A nanobody against a DUF2203 protein

We begin with a nanobody whose three binding loops, the CDRs, lie across a DUF2203 domain-containing protein from Chloroflexota. All structures and outcomes here come from computer prediction, so real binding may differ.

Target sequence: MSEKLRYFTFEQANAMVRMIRPMMAEILRLRQLILDRQPEVWPVVEKAAGNGGSREASLAAREFQRLDSLVREIQATGAVIKDINHGLVDFPAMKEEREVYLCWKYGEEEIRFWHEIDTGFASRQPWE

Starting nanobody: QVQLQESGGGLVQPGSSLRLSCAASGFFFVLFSMHWVRQAPGKGPEWVSSITALGLTTNYATSVKGRFSISRDNPSKTLYLQMNSLRPEDSAVYYCARSDSDVDNDGKVYFDYRGQGTQVTVSS

This is the structural model for those sequences.
């Protein structure tokens, strides 16, 4: 059992972003593939999570399994996925002995922002 | 076509509990973040709670934290809000909403779809 990082330094979080970026790219790609499939396959995947009764449902089930596996892998690092529509990830961190989130959105080259634990993306501020 | 239908509202006394449900159809429910928003007469909409895609993270407005619990059942495409220790100020029409882009728990959310709402009235 791997030990979760309780808090990230700014440098540790940015190092993790480099590892997470390709995984998030794949999550976003798989999400779109699943959403683009015929609607009749969605209930089969939602209920069973395994192979469906059709080839299209079986493909969607494998895509969902891969997406779910990548999500679990990112979460295992201690990062918190806040949104898989646009790839929003928060990293628990300490700022002046206070818990905060370092905030990264897929497409940003690196972490540049933070926000309070009880706020979100719209409230984020430059880390400096 | 996206449809969201809320149910479970009613007239209750302060301190009571209610469980709201939202039946979703027309989209791949599990891959979307879902929200509860409420609106009292003469007031603007107030974000109440959210749950991310896959159910990874839940968030609550300060006014309901500790009293309300959001959950989802992905196989049945149903979103829930368990409301405990209800107060008169919780009286509102409660809407189930789907978010397109943000999971901001500070009440700054953008919704692409919402339901018709279910009325909750808390009075002695």
């Amino acid at each position: 059992m791997s030990e979760k990082l309780r808090y990230f330094t700014f440098e540790q979080a940015n190092a993790m972003v480099r590892m997470i970026r390709p995984m998030m790219a794949e999550i976003l790609r798989l999400r779109q593939l699943i959403l683009d499939r015929q609607p009749e396959v969605w209930p089969v995947v939602e209920k069973a999570a395994g192979n469906g009764g059709s080839r299209e449902a079986s493909l969607a089930a494998r895509e969902f399994q891969r997406l779910d596996s990548l999500v679990r892998e990112i979460q295992a690092t201690g990062a918190v996925i806040k949104d898989i529509n646009h790839g929003l990830v928060d990293f628990p961190a300490m700022k002046e002995e206070r818990e905060v989130y370092l905030c990264w959105k897929y497409g940003e080259e690196e972490i540049r922002f933070w926000h309070e634990i009880d706020t979100g993306f719209a409230s984020r501020q430059p880390w400096e | 076509q996206v449809q969201l239908q809320e149910s479970g509202g009613g007239l209750v006394q302060p301190g009571s509990s209610l469980r709201l449900s939202c039946a979703a159809s027309g989209f791949f429910f599990v891959l979307f973040s879902m929200h509860w928003v409420r609106q009292a007469p003469g007031k603007g909409p107030e974000w109440v709670s959210s749950i991310t895609a896959l159910g990874l993270t839940t968030n609550y407005a300060t006014s309901v934290k500790g009293r309300f619990s959001i959950s989802r059942d992905n196989p049945s495409k149903t979103l829930y809000l368990q409301m405990n220790s209800l107060r008169p100020e919780d009286s509102a029409v409660y809407y189930c909403a789907r978010s397109d882009s943000d999971v901001d728990n500070d009440g700054k959310v953008y919704f692409d779809y919402r339901g018709q709402g279910t009325q909750v009235t808390v009075s002695s």

Residues are numbered sequentially along each chain, not by an antibody scheme. In CDR1, F28 and L31 rest on a largely hydrophobic helical surface around target I34 and L35. In CDR2, L54 and L56 meet target V71, while T52 and T57 lie against target K82. CDR3 makes hydrogen bonds to target N85 and S123. Each mutant is compared with the parent sequence, meaning the best design so far.

Mutant 1. Problem: Is S to D at position 101 worth pursuing for binding? Solution: Not for binding, which is predicted to stay about the same. This CDR3 serine only grazes target D83 and H86, and the aspartate only grazes target N85 and H86. Such light contact may explain why the added charge matters little. The parent sequence stays.

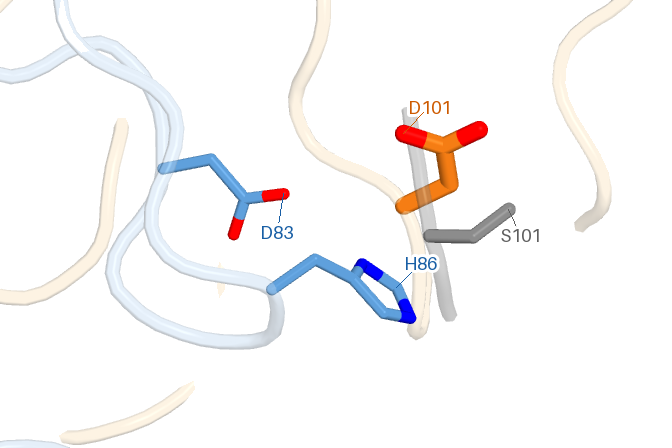
S to D at position 101 near target D83 and H86, with the old side chain gray, the new one orange and target residues blue. The close-ups each come from a single predicted structure, whose polar contacts are dashed; only those that persist from model to model count as bonds in the text.

Mutant 2. Problem: If we change T to Y at position 57, do we lose affinity? Solution: No, we are predicted to gain it. This CDR2 residue gives up a hydrogen bond to the backbone of target I81 but stays against target K82. A broad aromatic ring plausibly suits the hydrocarbon stem of that lysine better than threonine does. This becomes the parent sequence.

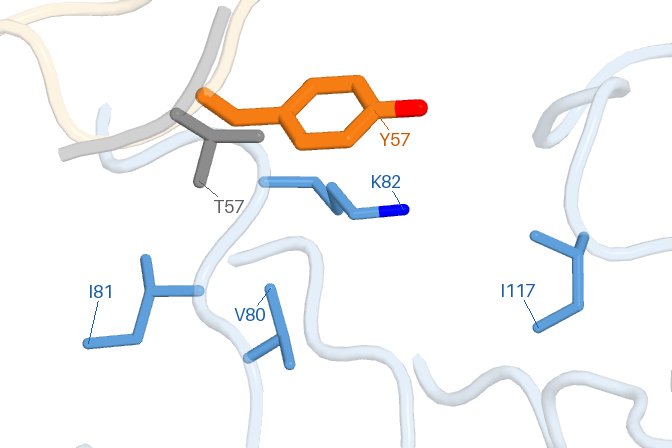
T to Y at position 57, with target V80, I81, K82 and I117.

Mutant 3. Problem: Is binding better after L to W at position 31 and L to V at position 56, or not? Solution: It is not; predicted binding is far worse. L31 in CDR1 nestles among target R31, I34, L35, F64 and L67, and L56 in CDR2 touches target V71 and I81. The mutant cannot be placed reliably on the target. Tryptophan may crowd its site, or valine may fall short, but we cannot separate the two. Neither is kept.

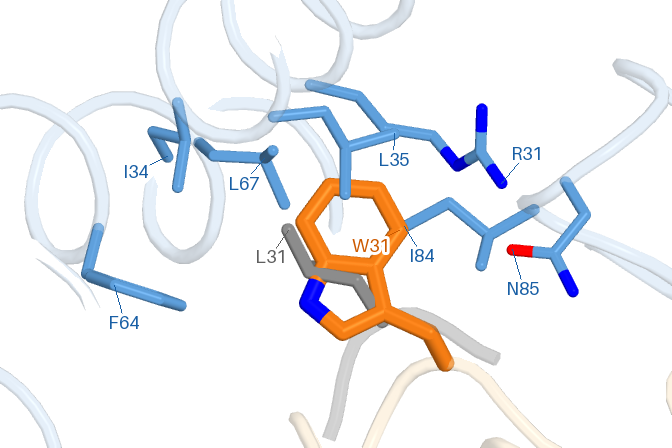
L to W at position 31, with target R31, I34, L35, F64 and L67.

Mutant 4. Problem: Do T to E at position 52 and S to D at position 101 compromise recognition of the target? Solution: Yes, modelled recognition suffers. Residue 52 in CDR2 shifts from target K82 to I84. Binder D101 gains a salt bridge to target R31 and a backbone hydrogen bond to target H86. Meanwhile binder L31 loses target L67, and binder L56 trades target V71 for Q75. The new polar contacts apparently do not repay the disturbed packing, and the parent sequence stands.

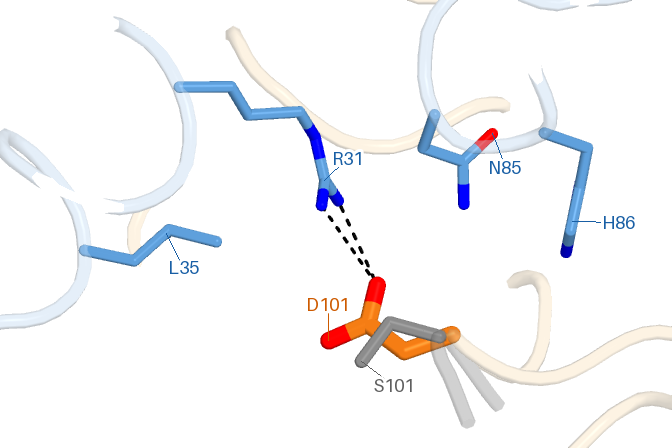
S to D at position 101, with target R31, L35, N85 and H86.

Mutant 5. Problem: Can you tell me whether Y to T at position 57, with S to Y at position 101, weakens or strengthens the grip? Solution: It weakens the predicted grip. Binder T57 recovers its hydrogen bond to target I81 and touches target V80 and K82, while binder Y101 finds no lasting partner. Losing the ring at 57 is the likely cause, given mutant 2. We keep the parent sequence.

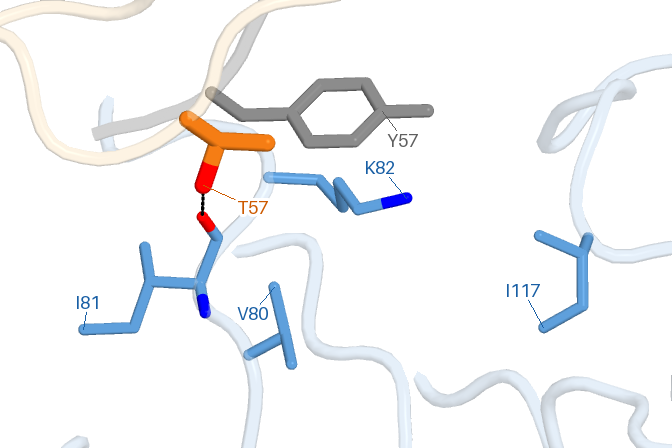
Y to T at position 57, with target V80, I81, K82 and I117.

Mutant 6. Problem: Is a mutant with S to K at position 101 and Y to E at position 110 likely to gain or lose affinity? Solution: It is predicted to gain. The contacts of these CDR3 residues do not explain why: 101 still only brushes the target around H86, and 110 has no stable contact before or after. Framework K77 does gain a salt bridge to target E46, perhaps an indirect effect. Both changes enter the parent sequence.

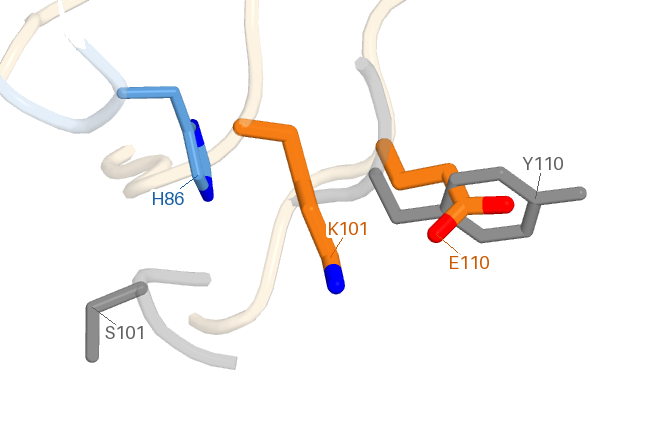
S to K at position 101 and Y to E at position 110, with target H86 and the old binder laid onto the new pose.

Mutant 7. Problem: Are T to I at position 52, N to D at position 105 and D to P at position 106 worth pursuing together? Solution: Not for binding, which is computed to be about level. Binder I52 stays against target K82 but loses threonine's hydrogen bond to its backbone. In CDR3, D105 newly meets target G120 and hydrogen bonds to the backbone of target A122, while P106 drops a faint contact with target S123. Gains and losses may cancel, and nothing is carried forward.

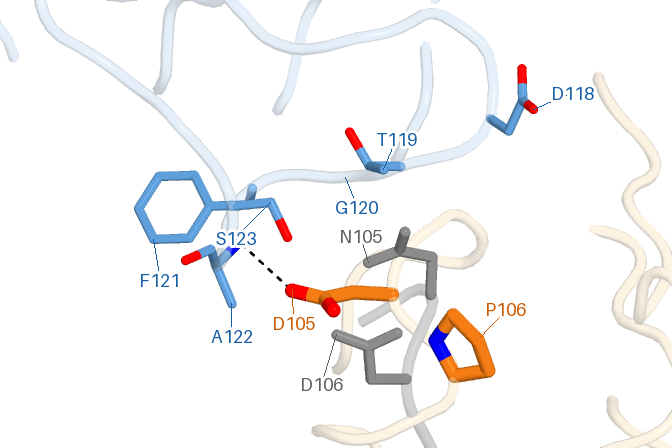
N to D at position 105 and D to P at position 106, with target residues D118 through S123.

Mutant 8. Problem: If we change V to F at position 30, F to L at position 32 and S to H at position 99, do we lose affinity? Solution: Yes, predicted affinity falls sharply. In the parent sequence, CDR1 residues V30 and F32 lean on target F64 and L35 respectively, and S99 in CDR3 skims target N85. No trustworthy arrangement emerges for the mutant. The altered sizes may spoil the fit, though no single change can be blamed. All are dropped.

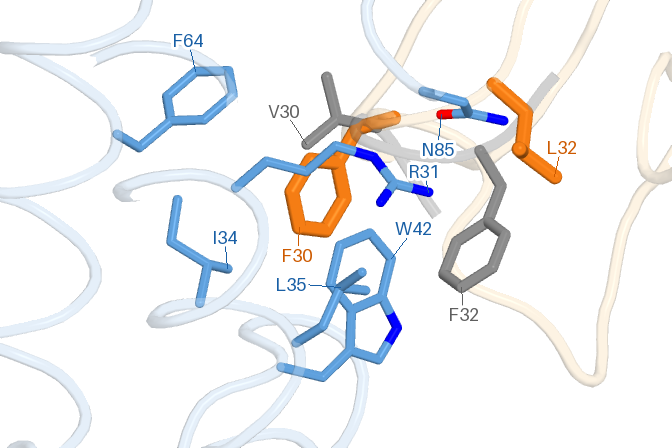
V to F at position 30 and F to L at position 32, with target I34, L35, W42 and F64.

Mutant 9. Problem: Is binding better after F to P at position 28, Y to I at position 57 and D to E at position 100, or not? Solution: No, it is expected to be much worse. Binder F28 spans target I34, L35, W42, V45, E46 and F64, of which proline reaches only L35 and W42. Binder I57 touches target V80 and K82, but neighbouring L56 loses target I81. In CDR3, E100 preserves a backbone hydrogen bond to target H86. Reduced packing in CDR1, CDR2 or both may be responsible. The parent sequence remains.

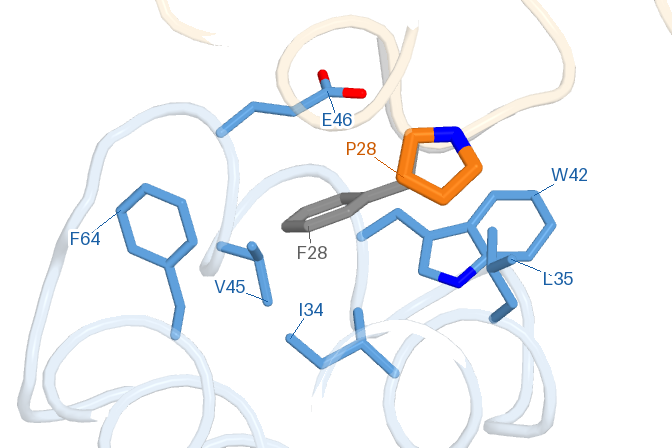
F to P at position 28, with target I34, L35, W42, V45, E46 and F64.

Mutant 10. Problem: Does Y to R at position 57 compromise recognition? Solution: Yes, predicted recognition is poorer. Arginine still lies along target K82 and adds a hydrogen bond to its backbone, but it brings positive charges together. Binder L31 also loses target F64. Repulsion and loss of the ring probably outweigh the new bond, so tyrosine stays.

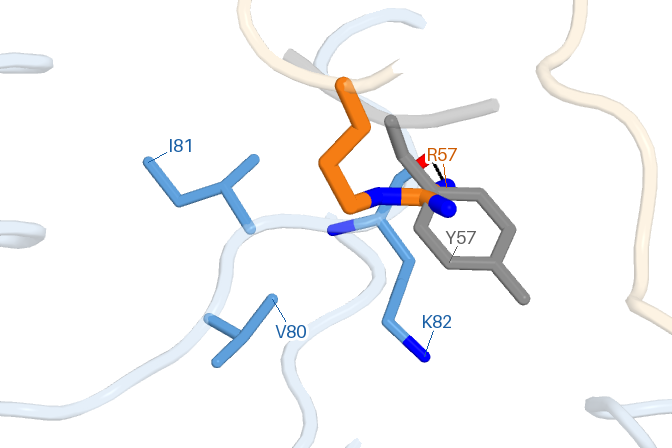
Y to R at position 57, with target V80, I81 and K82.

Mutant 11. Problem: Would you say that F to P at position 28, alone, weakens or strengthens the grip? Solution: Neither; the modelled grip is essentially unchanged. Proline again keeps only target L35 and W42, and binder K77 loses its salt bridge to target E46, so the contacts do not explain this tolerance. The drop in mutant 9 therefore seems to involve its other changes. The parent sequence retains F28.

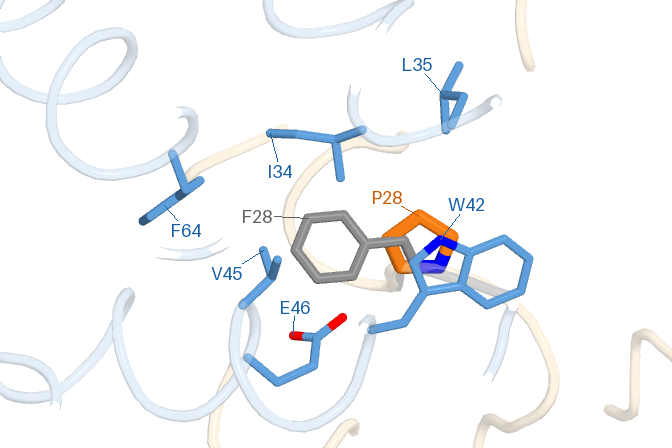
F to P at position 28, with target I34, L35, W42, V45, E46 and F64.

Mutant 12. Problem: Should we expect to gain or lose affinity with F to R at position 32, Y to H at position 57 and D to K at position 100? Solution: We should expect a large loss. Binder H57 stays against target K82, but R32 gives up the contact with target L35, and K100 loses the backbone hydrogen bond to target H86. Both new positive residues may be poorly suited near target R31, although no change is isolated here. None is kept.

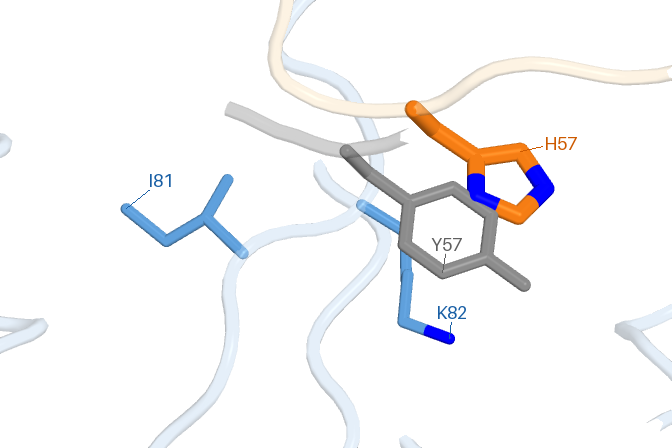
Y to H at position 57, with target I81 and K82.

Mutant 13. Problem: Is the mutant with L to I at position 31, S to R at position 33 and D to E at position 102 worth pursuing? Solution: No, it is predicted to bind far worse. In the parent sequence, L31 fills its hydrophobic site, S33 in CDR1 grazes target D83 and N85, and D102 in CDR3 sits by target D83 and H86 and forms a salt bridge with target K105. The mutant has no dependable placement, so a clash from isoleucine's branching or arginine's bulk is only a guess. The parent sequence stands.

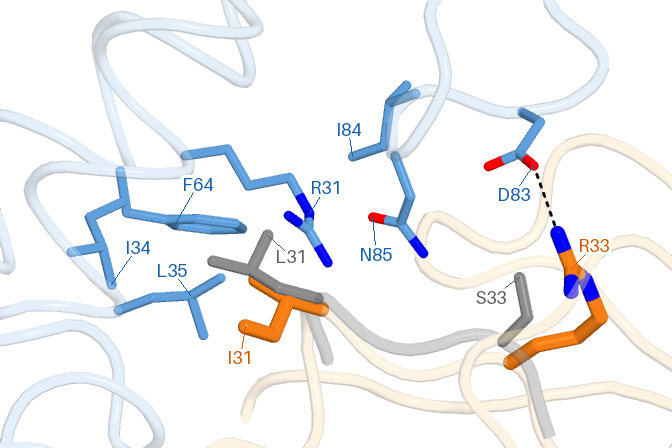
L to I at position 31 and S to R at position 33, with target R31, I34, L35, F64, D83 and N85.

Mutant 14. Problem: If we change L to F at position 54, K to S at position 101 and N to H at position 105, do we lose affinity? Solution: No, computed affinity rises. In CDR2, F54 keeps leucine's contacts with target F64 and V71 and extends to L67, D68 and I84, while binder S101 and H105 only skim the surface. Binder Y57 gains target V80 and binder D100 a backbone hydrogen bond to target N85, though CDR1 sheds some packing. The larger ring is the likeliest contributor, but it is not tested alone. All three changes are carried forward.

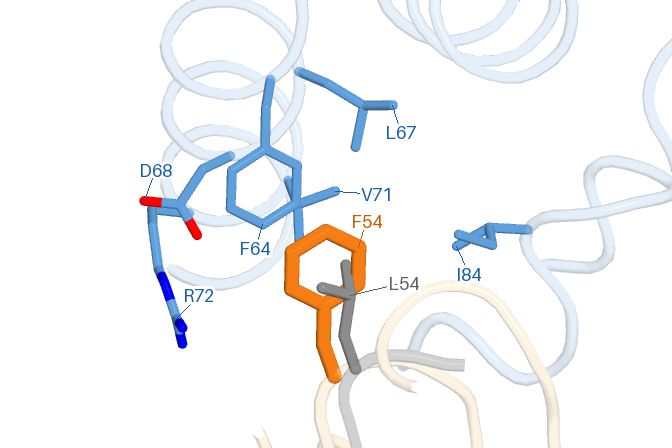
L to F at position 54, with target F64, L67, D68, V71 and I84.

Mutant 15. Problem: On this parent sequence, is binding better after F to P at position 28, or not? Solution: It is not; predicted binding is worse. Proline touches target L35 and W42 but gives up I34, V45, E46 and F64. Mutant 11 tolerates much the same loss, so the cost seems to depend on the rest of the binder, perhaps because binder L31 no longer rests on target F64. We keep F28.

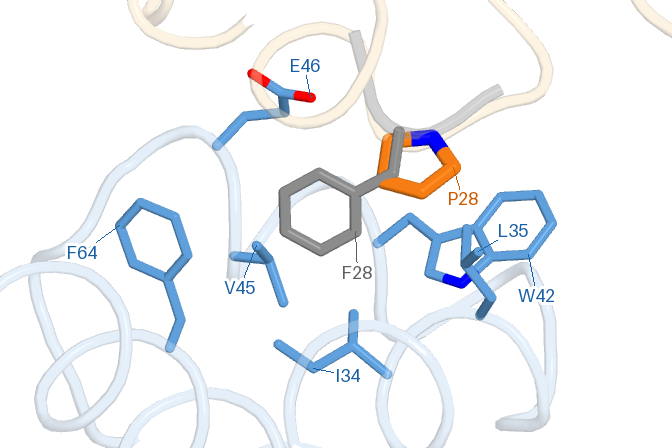
F to P at position 28, with target I34, L35, W42, V45, E46 and F64.

Mutant 16. Problem: Does T to D at position 52 compromise recognition? Solution: Yes, severely, according to the prediction. Threonine sits against target K82, whereas aspartate scarcely reaches target I81 and K82 despite the lysine's opposite charge. Binder A53 also loses target I84, and binder F54 loses target F64 and D68. An acidic group may be costly to shield from water here, which also fits mutant 4. Threonine stays.

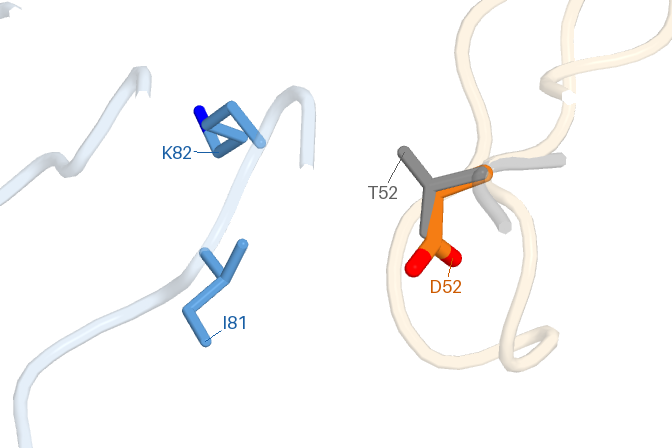
T to D at position 52, with target I81 and K82.

The best design overall is mutant 14, whose interface is confidently modelled and whose predicted binding is far better than that of the start. It differs from the start by L to F at position 54, T to Y at position 57, N to H at position 105 and Y to E at position 110.

Final nanobody: QVQLQESGGGLVQPGSSLRLSCAASGFFFVLFSMHWVRQAPGKGPEWVSSITAFGLYTNYATSVKGRFSISRDNPSKTLYLQMNSLRPEDSAVYYCARSDSDVDHDGKVEFDYRGQGTQVTVSS

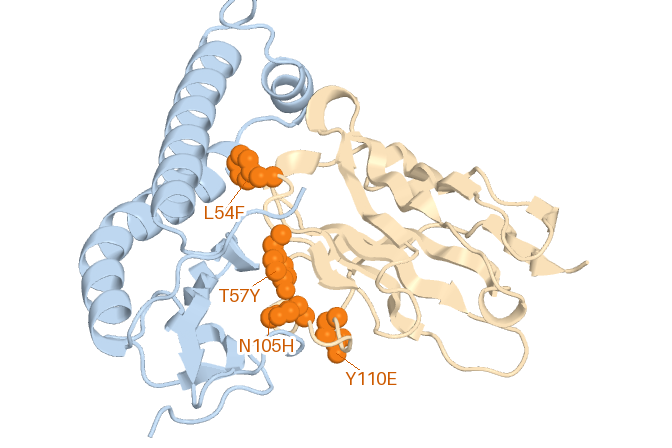
The whole final complex, with the target pale blue, the binder pale orange and side chains that differ from the start as orange spheres.

What, then, does this target want? The predictions favor hydrophobic side chains against its helices: F28, V30, L31 and F32 in CDR1, and F54 and L56 in CDR2. Beside target K82 they favor tyrosine at binder position 57 and an uncharged residue such as threonine at 52. Polar contacts complete the modelled interface, from binder F29 and K77 to target E46, binder D100 to target N85 and binder D106 to target S123. Binder position 101 appears permissive, and the separate value of H105 and E110 is unknown. The predictions disfavor acids at 52, arginine at 57, proline at 28 in the best design, and the combined changes that replace L31 or F32. Here, they tend to favor well-fitted packing over an extra hydrogen bond or salt bridge.